Student: The target is the ribonuclease P protein component from Phycisphaerae: MLFSRKARLTSKDDFARMFSEGTRKKSGPLLVYRRENELDRARLGLSVPKRVGNAVVRNLIKRRCREAFRALQHDLPGLDIMVTVRFHSPLPMESYKKLIVDGISK

The starting antibody Fv is: VH: EVQLVESGGGLVQPKGSLKLSCAASGFTSNKDYINWVRQAPGKGLEWVARIESIFNKYVTYYADSVKDRFTISRDDSQSMLYLQMNNLKTEDTAMYYCVRGRSKYWGQGTSVTVSS VL: DIQMTQSPASLSASVGETVTITCRASGNINNNFAWFQQKQGKSPQLLVYNANNLLDGVPSRFSGSGSGTQYSLKINSLQPEDFGSYYCQHSSWNSFTFGGGTKLEIK

Where does it sit?

Tutor: Every structure and outcome here is a prediction, with no binding measurements behind it. Numbering runs sequentially along each chain, and binder residues are marked VH or VL. The target site includes an acidic stretch (Glu36, Glu38, Asp40), a hydrophobic patch (Leu76, Pro77, Val101, Ile104) beside Asp75, and the charged Arg17, Glu21, Arg35 and Lys106.

Student: What happens with VH R102Y and VL N53S?

Tutor: Predicted affinity decreases. VH Arg102 forms salt bridges with target Glu36 and Glu38, which tyrosine cannot do, and VL Asn53 hydrogen-bonds to target Arg17. The variant has no reliable pose, so its contacts are unknown.

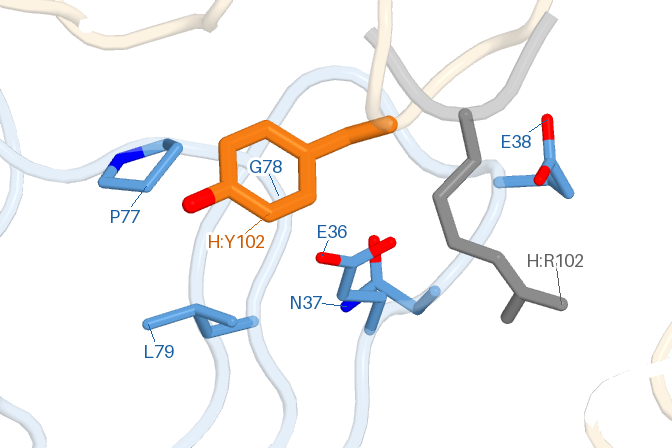
VH R102Y overlaid on the starting pose near target Glu36 and Glu38, with the old side chain gray, the new orange and target residues blue. In every panel, a dashed line is a polar contact in that particular model; some don't hold up in repeat predictions, and the text doesn't count them.

Student: And VH F55L with VH Y105L?

Tutor: This variant is predicted to bind far worse than the start. VH Phe55 rests against target Leu76, Val101 and Ile104, while VH Tyr105 hydrogen-bonds to Asp40. The new pose is uncertain, but leucine supplies neither a broad ring nor a hydroxyl.

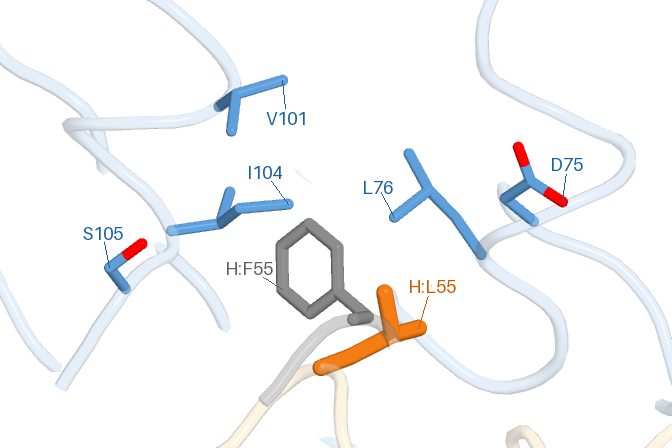
VH F55L with target Leu76, Val101 and Ile104.

Student: What about VH D32K and VH F55Y?

Tutor: Predicted affinity is much lower, with no dependable pose. Originally VH Asp32 touches target Pro77. Reversing its charge may hurt, as may bringing a hydroxyl to the hydrophobic patch under VH Phe55.

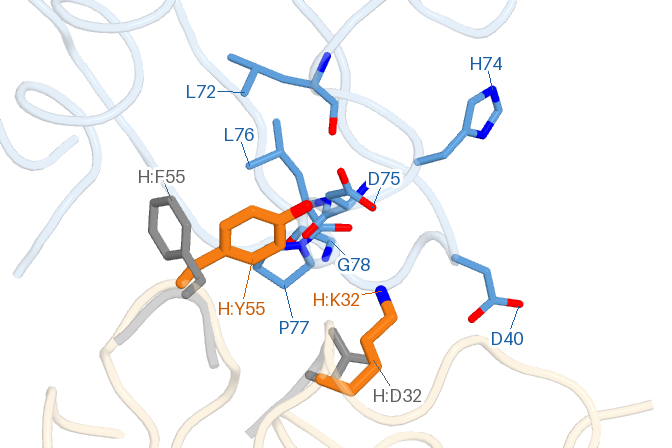
VH F55Y and D32K overlaid on the starting pose near target Asp75, Leu76 and Pro77.

Student: How about VH K31E and VH R102K?

Tutor: Predicted affinity decreases sharply, and the pose is unresolved. VH Lys31 lies against target Asp75, which could repel glutamate. VH Lys102 keeps the charge but lacks arginine's branched hydrogen-bonding group for engaging target Glu36 and Glu38.

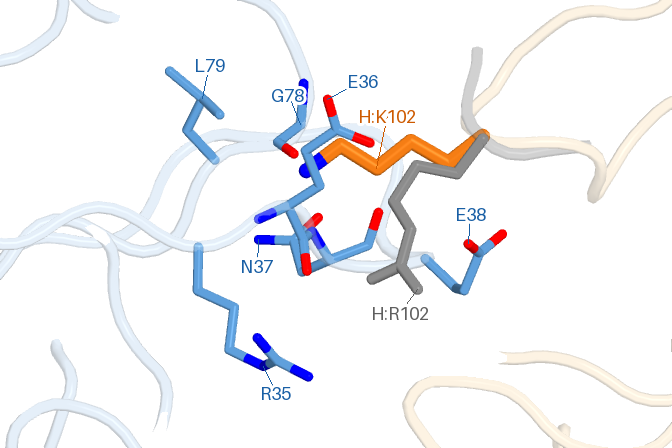
VH R102K overlaid on the starting pose near target Glu36 and Glu38.

Student: Suppose VH R102Y comes with VH K104N?

Tutor: That is expected to be a much weaker binder. VH Lys104 hydrogen-bonds to the backbone of target Glu38. New contacts cannot be assigned, but removing two positive charges beside the acidic stretch is a plausible cause.

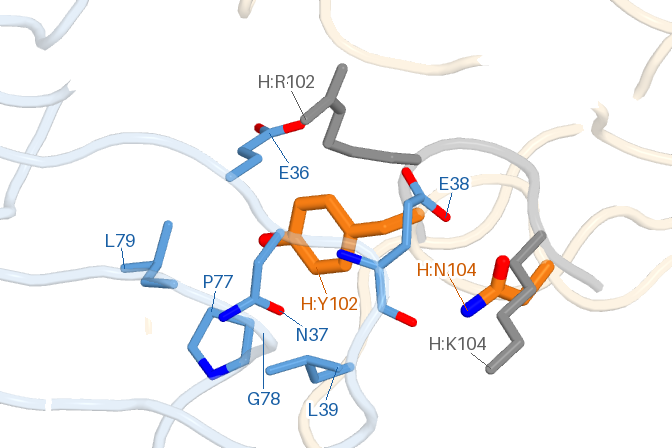
VH R102Y and K104N overlaid on the starting pose near target Glu36 and Glu38.

Student: And VH K31T with VL Y49R?

Tutor: It is predicted to bind far worse. At the start, VH Lys31 meets target Asp75 and the framework residue VL Tyr49 lies against Glu38. Arginine might seem suited to glutamate, but without a trustworthy pose neither change can be judged alone.

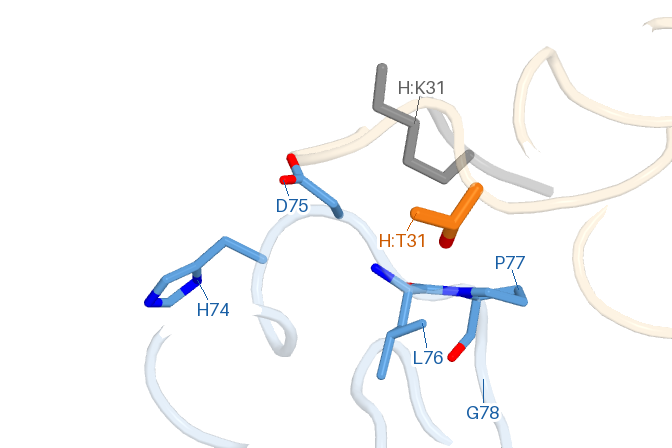
VH K31T overlaid on the starting pose near target Asp75 and Leu76.

Student: What do VH S53N and VL N30K do?

Tutor: Predicted affinity increases, making this the current lead. VH Ser53 has no steady contact, whereas asparagine grazes target Pro77. VL Lys30 gives up asparagine's hydrogen bonds to target Glu21 and Arg35 and only brushes Ser20 and Glu21. Elsewhere, VL Asn50 gains a bond to the target Glu36 backbone, and VH Phe55 trades Ile104 for Asp75. Attraction between lysine and Glu21 may help, though the contacts give no clear explanation.

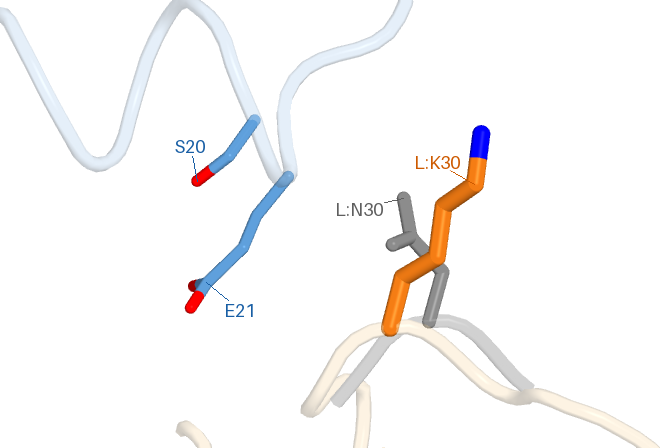
VL N30K with target Ser20 and Glu21.

Student: From that lead, what about VH K104E and VH Y105H?

Tutor: Predicted affinity is far lower. In the lead, VH Lys104 forms a salt bridge with target Asp40, and VH Tyr105 hydrogen-bonds to it. The variant cannot be placed reliably, but glutamate would probably be repelled, and histidine may not reach.

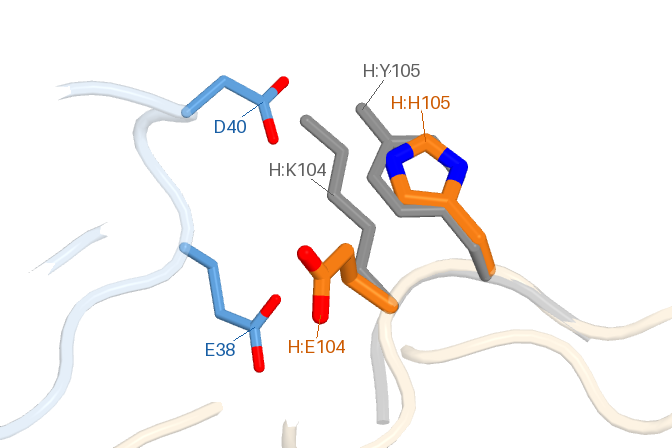
VH K104E and Y105H overlaid on the lead's pose near target Glu38 and Asp40.

Student: And VH T28I with VH Y33F?

Tutor: This is expected to be a far weaker binder, with an uncertain pose. VH Thr28 has no stable target contact, while VH Tyr33 hydrogen-bonds to Glu36. Losing the tyrosine hydroxyl is a likely cost, although isoleucine could contribute.

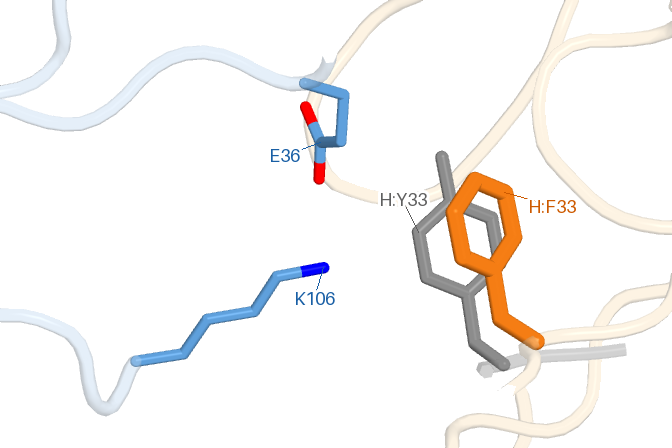
VH Y33F with target Glu36 and Lys106.

Student: How do VL N31G and VL W93D fare?

Tutor: The variant is predicted to bind better and becomes the current lead. VL Asn31 hydrogen-bonds to target Glu21; glycine instead bonds to Arg35 through its backbone. VL Trp93's backbone bond to target Lys106 disappears, and aspartate finds no steady partner here. VL Lys30 settles against Glu21, while VH Lys104 loses packing with Glu38. Glycine may let its loop fit more closely.

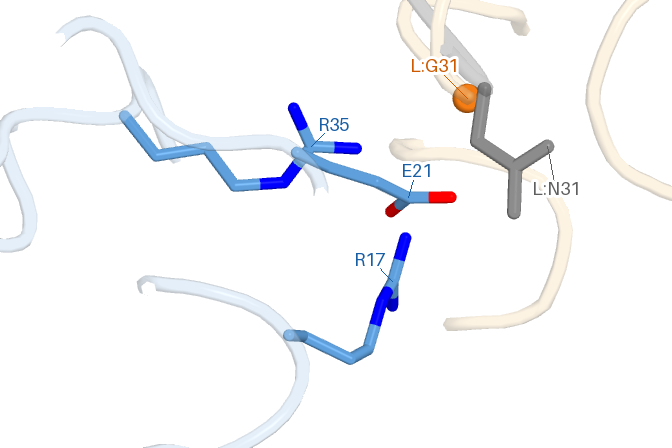
VL N31G with target Arg17, Glu21 and Arg35.

Student: What if VL G31N restores asparagine, alongside VL N53T?

Tutor: Predicted affinity decreases. VL Asn31 returns to target Glu21 in place of Arg35, VL Lys30 loses its Glu21 packing, and VH Arg102 loses its Glu36 salt bridge. VL Thr53 only skims target Arg17, as asparagine does. This supports glycine at VL 31 without isolating its effect.

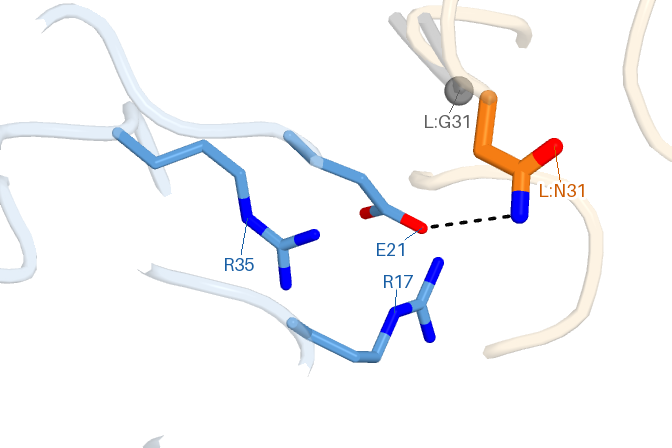
VL G31N with target Arg17, Glu21 and Arg35.

Student: What about VH I54K and VL N94D?

Tutor: Predicted affinity is higher, and both changes join the current lead. Neither residue at VH 54 contacts the target steadily, and VL Asp94 loses asparagine's hydrogen bond to target Lys106. The contacts do not explain this gain.

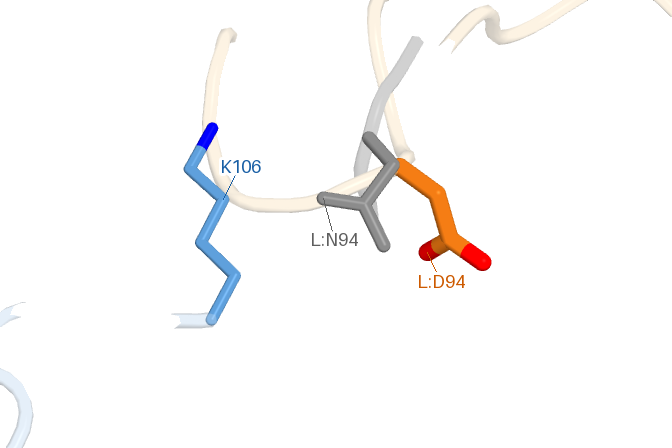
VL N94D with target Lys106.

Student: And VH S103Y with VL N50K?

Tutor: Predicted affinity decreases greatly. VH Ser103 bonds to target Glu38 through both backbone and side chain; tyrosine keeps neither bond. VL Lys50 loses asparagine's bonds to target Arg17 and Glu36 and puts positive charge near Arg35. VH Lys104 also loses its Asp40 salt bridge. Bulk and repulsion may both disturb the fit.

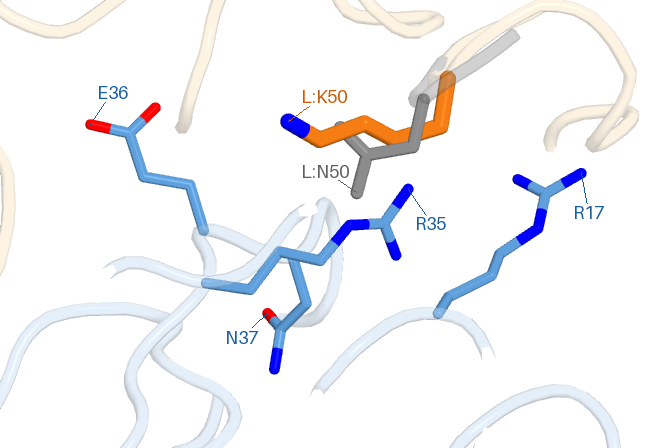
VL N50K with target Arg17, Arg35 and Glu36.

Student: How about VH Y33I and VH R50M?

Tutor: That pair is predicted to bind worse. VH Tyr33 lies against target Glu36 and Pro77, whereas isoleucine just grazes Glu36 and Lys106. Methionine removes VH Arg50's like-charge approach to target Lys106, but also its salt bridge with Glu36. The losses around Glu36 seem to outweigh that relief.

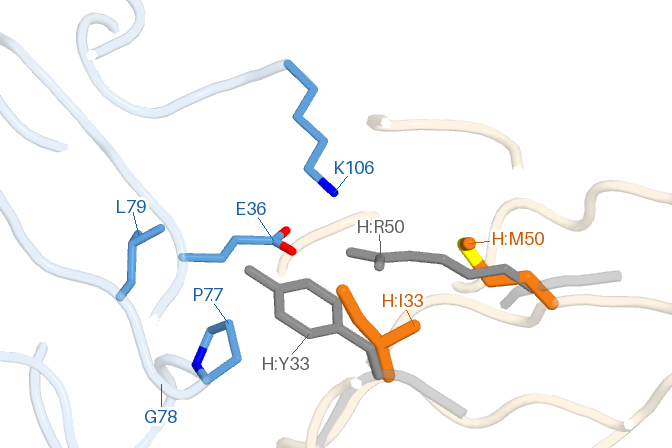
VH Y33I and R50M with target Glu36, Pro77 and Lys106.

Student: What follows from VL G31Q and VL Y49S?

Tutor: Predicted affinity is much lower. VL Gln31 lacks glycine's backbone bond to target Arg35. VL Ser49 still touches target Glu38 but, unlike tyrosine, misses Asn37. VH Ser103 and VH Lys104 also lose hydrogen bonds to Glu38, suggesting that the disturbance spreads across both chains.

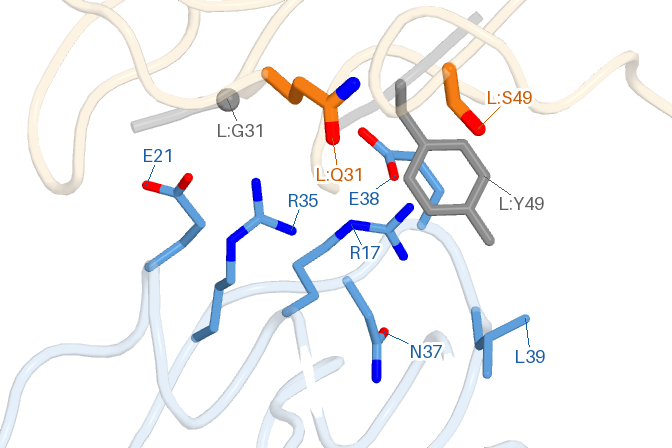
VL G31Q and Y49S with target Arg35, Asn37 and Glu38.

Student: And VH Y33F with VH F55M?

Tutor: It is expected to be a weaker binder than the current lead. VH Phe33 keeps target Glu36 but loses Pro77. VH Phe55 covers target Asp75, Leu76, Val101 and Ile104, while methionine reaches only Ile104. New contacts from VH Glu52 and VH Asn56 to target Lys106 apparently do not compensate.

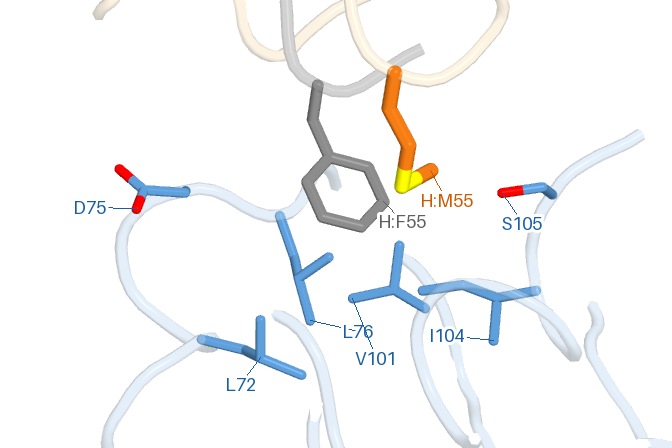
VH F55M with target Asp75, Leu76, Val101 and Ile104.

Student: Which design is best overall?

Tutor: The one carrying VH S53N and I54K with VL N30K, N31G, W93D and N94D. It is predicted to bind far better than the start, and its confidently modelled interface includes a salt bridge from VL Asp93 to target Arg34 and a hydrogen bond from VH Asn53 to the Asp75 backbone.

Its sequence is: VH: EVQLVESGGGLVQPKGSLKLSCAASGFTSNKDYINWVRQAPGKGLEWVARIENKFNKYVTYYADSVKDRFTISRDDSQSMLYLQMNNLKTEDTAMYYCVRGRSKYWGQGTSVTVSS VL: DIQMTQSPASLSASVGETVTITCRASGNIKGNFAWFQQKQGKSPQLLVYNANNLLDGVPSRFSGSGSGTQYSLKINSLQPEDFGSYYCQHSSDDSFTFGGGTKLEIK

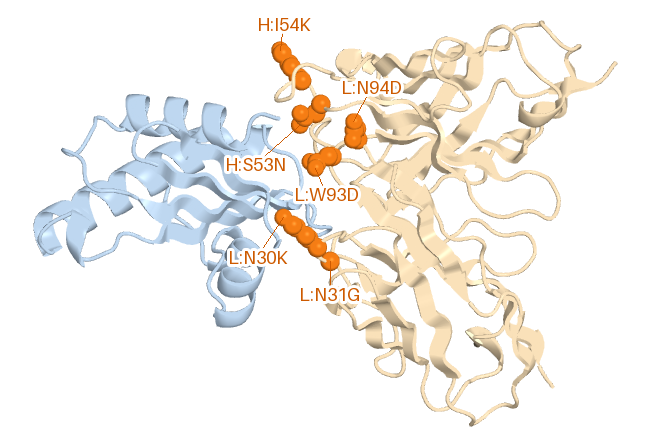
The whole final complex, with the target pale blue, the binder pale orange and side chains that differ from the start as orange spheres.

Student: So what does this target want from a binder?

Tutor: Changes come in pairs, so single-position preferences are inferences. Along target Glu36, Glu38 and Asp40, the predictions favor positive VH Arg50, Arg102 and Lys104, small polar VH Ser103, and tyrosines at VH 33, VH 105 and VL 49. They favor VH Phe55 on the hydrophobic patch, VH Lys31 by target Asp75, and VL Gly31 and neutral VL Asn50 near target Arg35. They disfavor acids facing the target's acids, lysine at VL 50, bulk at VH 103 or VL 31, and trading those aromatic rings for smaller side chains.